# A minibinder against a Paenibacillus DUF3168 protein

A loop tyrosine, touched by two helices of the starting minibinder, marked the binding site on the DUF3168 domain-containing protein from Paenibacillus. More aromatic rings and a partly charged helix lay nearby. All structures and binding outcomes here were computed, and none came from an experiment.

Target: MAKFAELSEYKNTIIDRLLQSEELTKALKYSENDFLAQPSVDDPSELIYKNIFPYRFIPEANVSKETFITISFRKYRLVNSRFKSGYIYLNVFTHRDLFQTVYGCTRVDYLLTKIDELLNQQRGIGMGKLEFNKMDELTVNDLYQGNYIRFKSTDFN

Starting binder: SFQFNFRQVLLALNIFAEIIRNHPKRQKVIKEAYQRLYKAYKEGGTVPLKETRKIMKEVAEKYGISKEIVDEVLDAVIARS

Structure prediction before any mutation:
């Protein structure tokens, strides 16, 4: 239980930081390709377990067109008896009809940029700073595609 | 008398989601529990422990999940408070 609670606290910290970004919350909530022109999200917590999830999942084929961020901690390994290291994966994916935006980039690209600004080199999750590790394409299914971005994290065991 | 703030509600649900990660209806379980807890949070600003326990146990029972798991989850949240 204690190990799960600690990782869950880190996920909550990540969620809190993402939800502080007006731009990111608009990109998640609104299907319009001009999502930044839409109203501010009054209660960003509405996006939790709707567009932001603290675990991986695959949208069902009959789900409405939406944009998702999932957060998972994977591949943790002992460095020695006192430290562990692993990866924090954020999977960013959206319905193929929602890729195009008026901002000169895809919705997924926009979200990845915001996630990097909010998390890369930041403290408060594990020991030290999160360090960008890798970004690559993510195919979820025929309708949903995106990218994952992963950060390397070290923590006390 | 113990009151959960929003972060503690999320912590409880995140821990619960990890424990039931192999449940075939995991997504539906967690979404239903969150919807009820979030409604309670919006109405009261916090959620009493008794109400949190009741909601999570009712959802757990509905989907064939041991109610004792809820007690373990909430104990872990309280221990970190």
């Amino acid at each position: 239980m204690a190990k799960f609670a600690e990782l869950s606290e880190y996920k909550n910290t990540i969620i809190d930081r993402l939800l502080q970004s007006e731009e990111l919350t608009k990109a998640l909530k609104y299907s319009e390709n001009d999502f930044l022109a839409q109203p501010s999200v009054d209660d960003p917590s509405e996006l939790i377990y709707k567009n932001i999830f603290p675990y991986r999942f695959i949208p069902e084929a009959n789900v409405s067109k939406e944009t998702f961020i999932t957060i998972s901690f994977r591949k943790y390994r002992l460095v020695n008896s006192r430290f562990k290291s692993g990866y924090i994966y954020l999977n960013v994916f959206t319905h193929r009809d929602l890729f195009q935006t008026v901002y000169g980039c895809t919705r997924v690209d926009y979200l990845l940029t915001k996630i990097d600004e909010l998390l890369n080199q930041q403290r408060g999750i594990g020991m030290g700073k999160l360090e960008f590790n890798k970004m690559d394409e993510l195919t979820v299914n025929d309708l949903y595609q995106g990218n994952y971005i992963r950060f390397k994290s070290t923590d006390f065991n | 008398s113990f009151q959960f703030n929003f972060r503690q509600v999320l912590l409880a649900l995140n821990i619960f989601a990890e424990i039931i990660r192999n449940h075939p209806k995991r997504q539906k379980v967690i979404k239903e529990a969150y919807q009820r807890l979030y409604k309670a949070y919006k109405e009261g600003g916090t959620v009493p422990l008794k109400e949190t326990r009741k909601i999570m146990k009712e959802v757990a029972e509905k989907y064939g999940i041991s109610k004792e798991i809820v007690d373990e989850v909430l104990d872990a949240v309280i221990a970190r408070s």

That tyrosine, target Y49, met binder helices 1 and 2, while helix 4 reached the target's N-terminus. Each mutant was made from, and compared with, the best design so far, called the template.

## 1. L10A, E18T

Together, the helix 1 swaps L10A and E18T were predicted to be harmless. Alanine gave up packing against target I48, and threonine exchanged a salt bridge to target K11 for contact with F4. Neither old contact seemed essential, and the template stood.

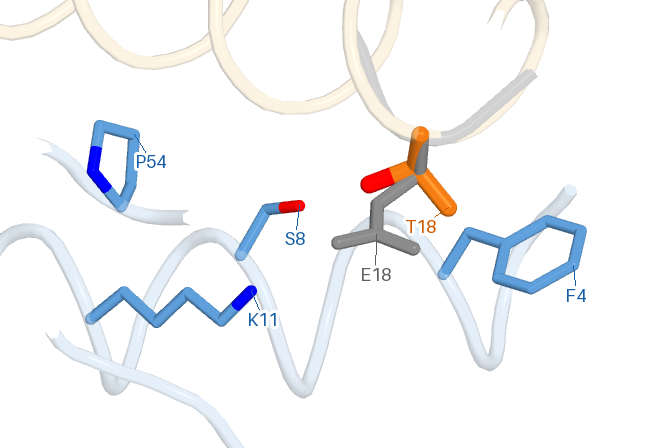
E18T near target F4 and K11, with the old side chain gray, the new one orange and target residues blue. Dashes in these pictures mark polar contacts in a single prediction; the text counts only contacts that most of the models share.

## 2. L10N, Q27L, K42N, R80M

The mutant with L10N, Q27L, K42N and R80M scored below the template. It could not be placed reliably on the target. The replaced residues had supplied packing, a hydrogen bond to target Y55 and salt bridges to D43 and E9, so several losses may have added up.

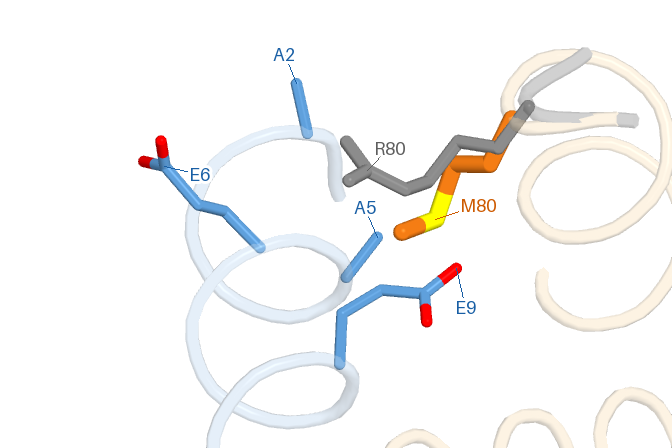
R80M near target A5 and E9, with the mutant laid onto the template's pose.

## 3. E72L

E72L, in helix 4, left computed binding about level. Leucine only grazed target M1, where glutamate had packed, but binder A76 took up that contact, perhaps compensating. The swap was not kept.

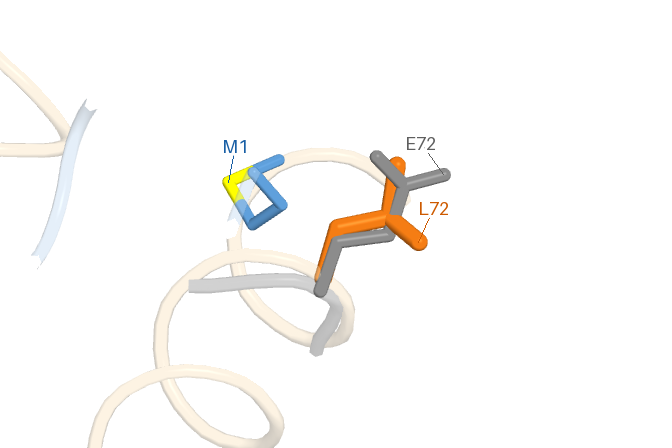
E72L beside target M1.

## 4. L13I

With L13I in helix 1, the prediction hardly moved, and leucine stayed. Both isomers rested against target Y49, suggesting that this contact tolerated different branching.

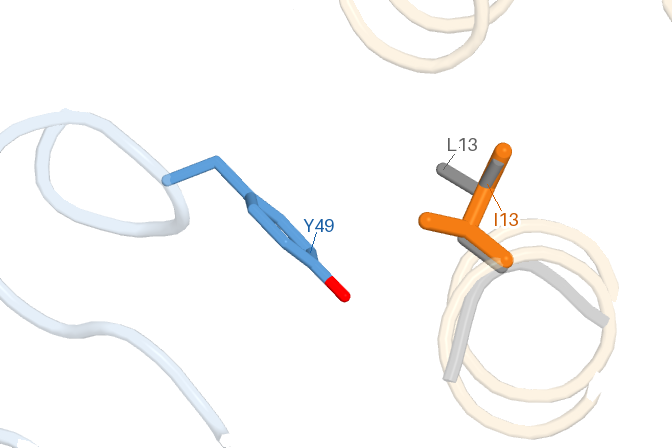
L13I beside target Y49.

## 5. L13F, Q27F, K31G, Y34V

Combining L13F, Q27F, K31G and Y34V was predicted to diminish binding greatly. No dependable pose emerged. All four original residues had faced the target's aromatic loop, so reshaping them may have spoiled the fit, and glycine may also have loosened helix 2.

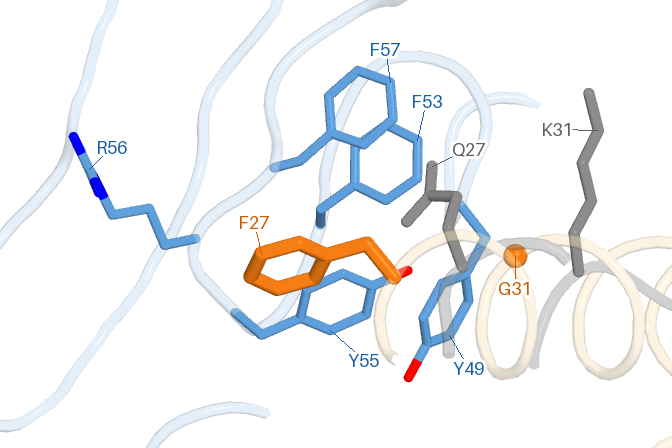
Q27F and K31G near target Y49, F53, Y55 and F57.

## 6. Q27H

Q27H, in helix 2, came out ahead in the prediction and entered the template. Like glutamine, histidine touched target F53 and F57 and hydrogen-bonded to Y55. Its flat ring plausibly suited these aromatic neighbours better while preserving the polar link.

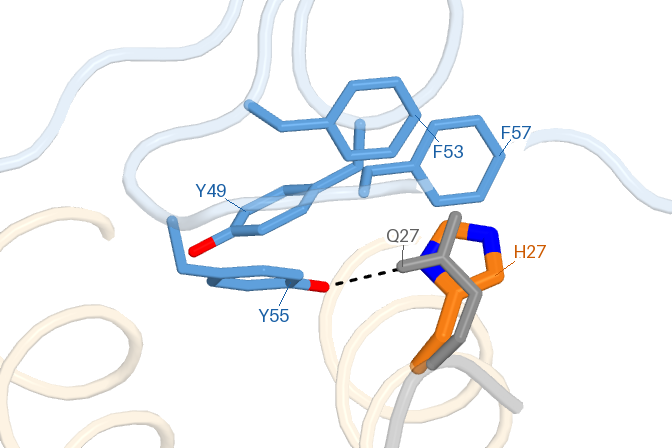
Q27H among target F53, Y55 and F57.

## 7. I30S, K67D

Computed binding went up sharply with I30S and K67D, and both were carried forward. In helix 2, isoleucine had leaned on target Y49; serine lay against target Y55, where binder H27 now packed too. A smaller side chain may have let the helix settle against the loop. Position 67, in helix 4, made no lasting target contact, but the two effects were not separated.

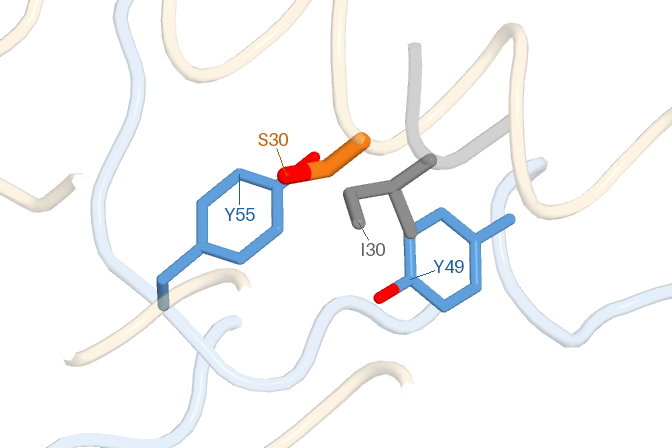
I30S near target Y49 and Y55.

## 8. K31Q

K31Q, in helix 2, was predicted to be harmful and was set aside. Lysine had only brushed target Y49 and Y55, whereas glutamine hydrogen-bonded to the Y49 backbone and touched F53. Binder E18 lost contact with target F4, but overall the contacts did not explain the decline.

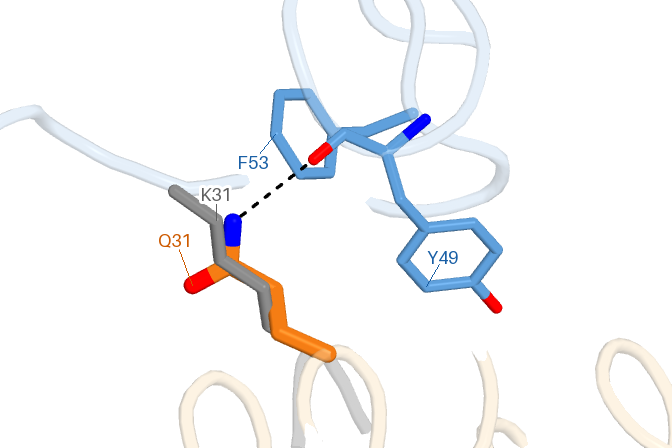
K31Q near target Y49 and F53.

## 9. L13V

The L13V mutant scored about level with the template, which was retained. Valine packed against target Y49, which leucine by now scarcely reached. Binder N14 regained a hydrogen bond to target Y49 but lost one to S8, possibly an even trade.

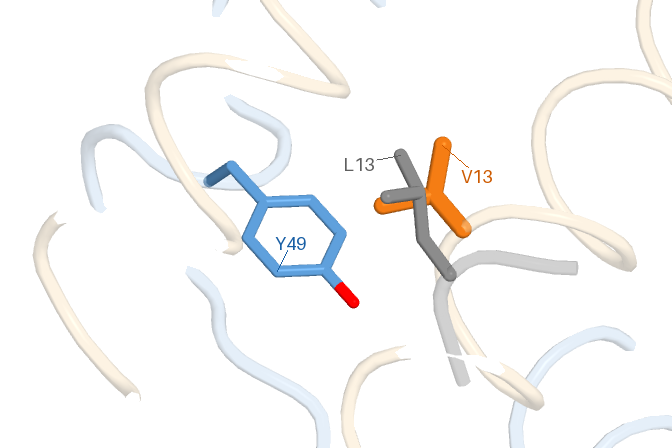
L13V beside target Y49.

## 10. L13V, I19V, K31Q, Y38R

As a group, L13V, I19V, K31Q and Y38R were predicted to boost binding, and this mutant became the template. In helix 2, arginine replaced tyrosine's hydrogen bond to target D43 with a salt bridge, hydrogen-bonded to S45 and lay against E46. Binder V13 and Q31 engaged target Y49, while V19 kept the contacts with target M1 and F4.

A positive charge beside two acidic residues offered a plausible reason, though Y38R was never tried alone. K31Q, unfavorable by itself, was accommodated in this company.

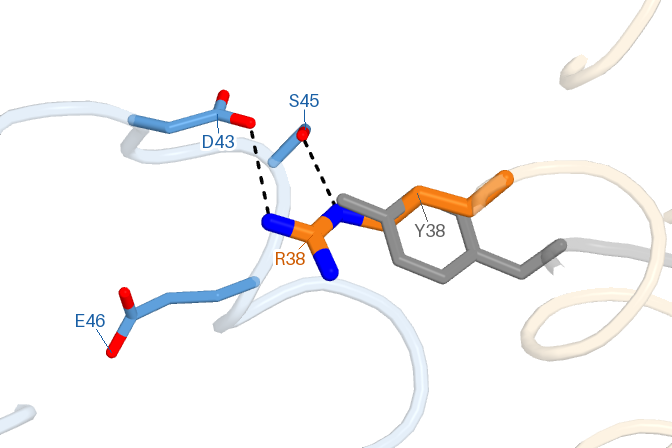
Y38R near target D43, S45 and E46.

## 11. V13A, I15P, Y34N, R38M

The mutant carrying V13A, I15P, Y34N and R38M came out far behind in the prediction. Its placement was too uncertain to read contacts. Proline probably disturbed helix 1 where it had met target F4 and A5, asparagine lacked the ring that had covered I48 and Y49, and methionine had no charge for D43.

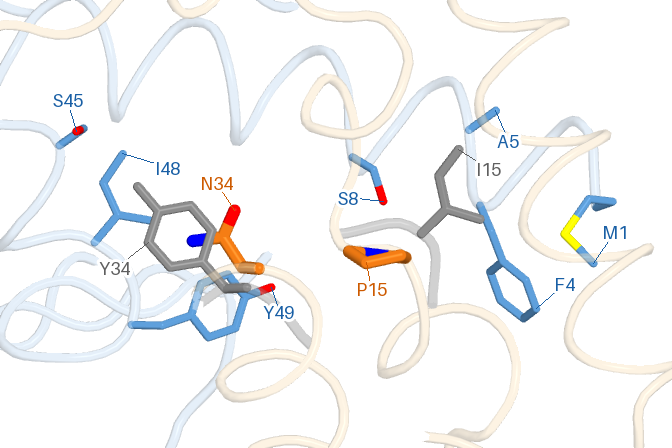
Y34N and I15P near target F4, A5, I48 and Y49, with the mutant laid onto the template's pose.

## 12. V13Y, I15M, S30V, R80N

V13Y, I15M, S30V and R80N sent computed binding steeply down. Tyrosine and valine both still touched target Y49, though their added bulk may have crowded it. Methionine reached target M1 instead of A5, and asparagine surrendered helix 4's salt bridge to target E9. No single swap could be blamed.

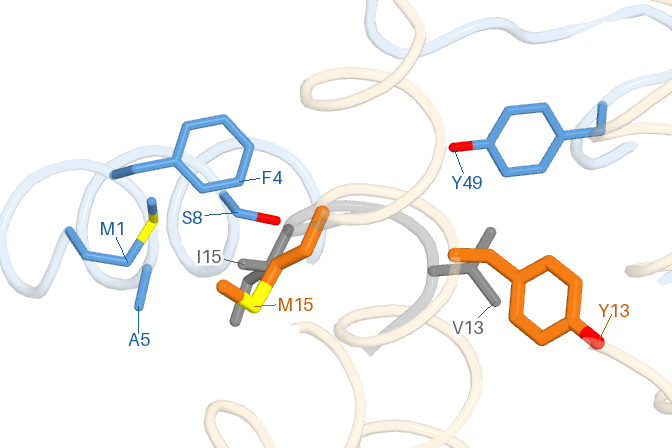
I15M and V13Y near target M1, F4 and Y49.

## 13. L10V, K42I

L10V with K42I was predicted to be harmless, and the template was unchanged. Valine still met target N12 but no longer I48, and isoleucine dropped the salt bridge to target D43. Binder R38, also paired with D43, may have made the lysine dispensable.

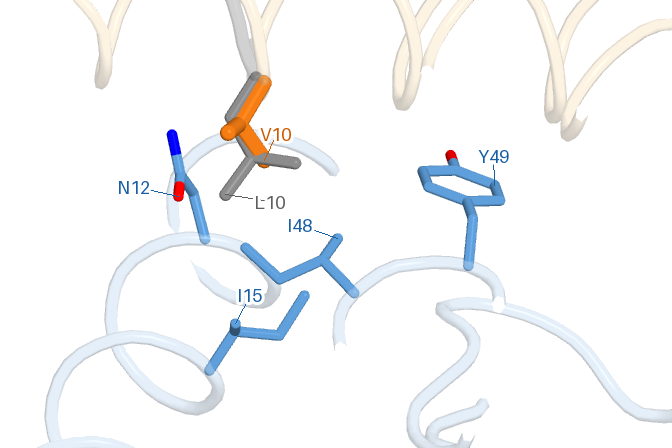
L10V near target N12 and I48.

## 14. F6H, E18Y, Q31D, E72V

With F6H, E18Y, Q31D and E72V, the design scored far below the template. Histidine largely withdrew from target S45 and I48, tyrosine lost the salt bridge to K11, and the shorter aspartate missed the Y49 backbone. Position 72 remained marginal. Since mutant 1 had shed that salt bridge without evident cost, the other losses or tyrosine's bulk seemed likelier causes.

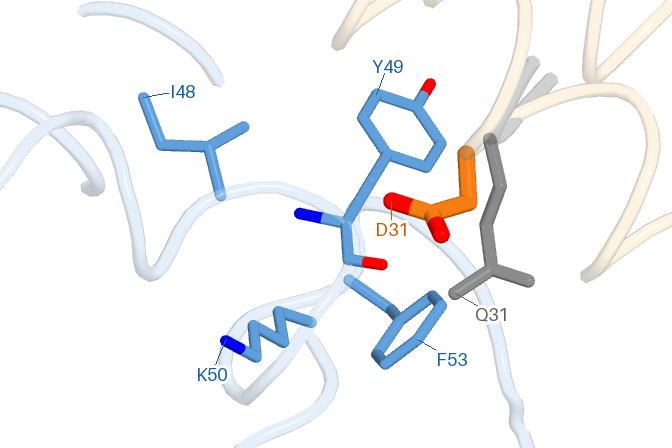
Q31D near target Y49, K50 and F53.

## 15. V13I, E18W, Y34F, A76F

The set V13I, E18W, Y34F and A76F was predicted to diminish binding. Isoleucine kept contact with target Y49, and binder F76 added packing against target M1 and A5. However, tryptophan could not form the salt bridge to target K11, and binder F34 lacked the hydroxyl that had bonded to the target's S45 backbone. Both links had been lost before without a penalty, so the bulky new rings may have contributed.

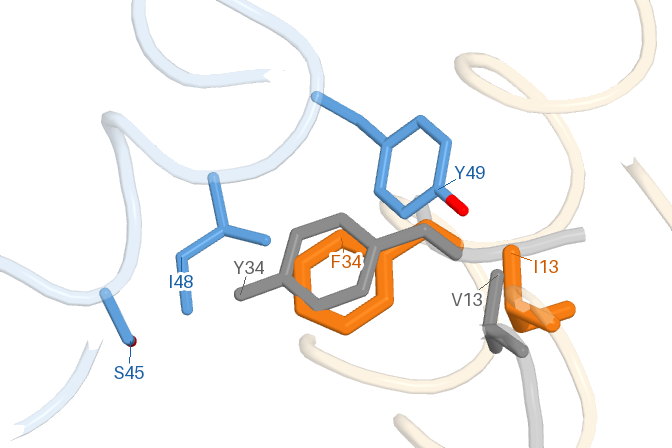
Y34F and V13I near target S45, I48 and Y49.

## 16. Q35E

Q35E made no appreciable difference to computed binding and was not adopted. Neither side chain at this helix 2 position held a steady target contact, which probably explained the indifference to charge.

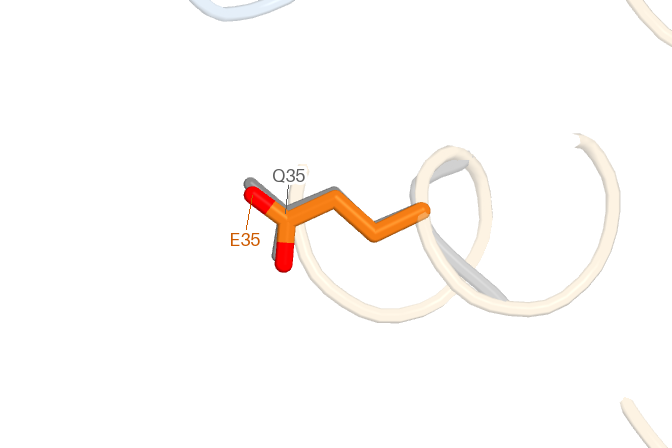
Q35E, with no target residue close enough to be drawn.

## 17. N14Y

N14Y, in helix 1, came out behind in the prediction. Tyrosine kept contact with target P54 and added S8 and K11, hydrogen-bonding to K11 instead of Y49. Meanwhile binder F6 lost its packing against target S45 and I48, suggesting that the larger ring displaced the helix.

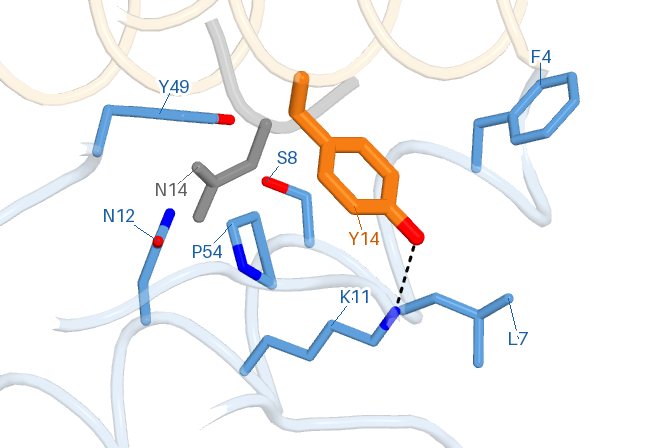
N14Y among target S8, K11, Y49 and P54.

## What the predictions favored

The best design was mutant 10, which scored far above the start and carried L13V, I19V, Q27H, I30S, K31Q, Y38R and K67D.

Final binder: SFQFNFRQVLLAVNIFAEVIRNHPKRHKVSQEAYQRLRKAYKEGGTVPLKETRKIMKEVAEKYGISDEIVDEVLDAVIARS

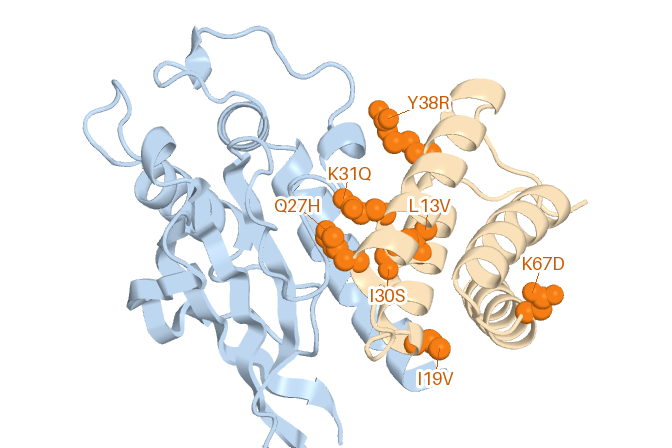
The final complex, with the target pale blue, the binder pale orange and side chains that differ from the start as orange spheres.

On binder helix 2, the predictions favored histidine at 27 against target F53, Y55 and F57, the only gain traced to a single swap. A small serine at 30 and an arginine at 38, facing target D43, were favored within combinations, as was Q31 despite its poor showing alone. Binder Y34 covered target I48 and Y49.

On helix 1, the preferred design placed hydrophobic F6 against target I48, a modest aliphatic residue at 13 and compact, polar N14 against target Y49, and aliphatic residues at 15 and 19 against target F4. Helix 4 offered positively charged R80 to target E9. Binder positions 10, 35, 42 and 72 tolerated some change.

The predictions disfavored tyrosine at 14. Less certainly, because the swaps came in groups, they also disfavored large rings at 13 or 18, proline or glycine within the contact helices, and replacement of binder I15, Y34 or R80.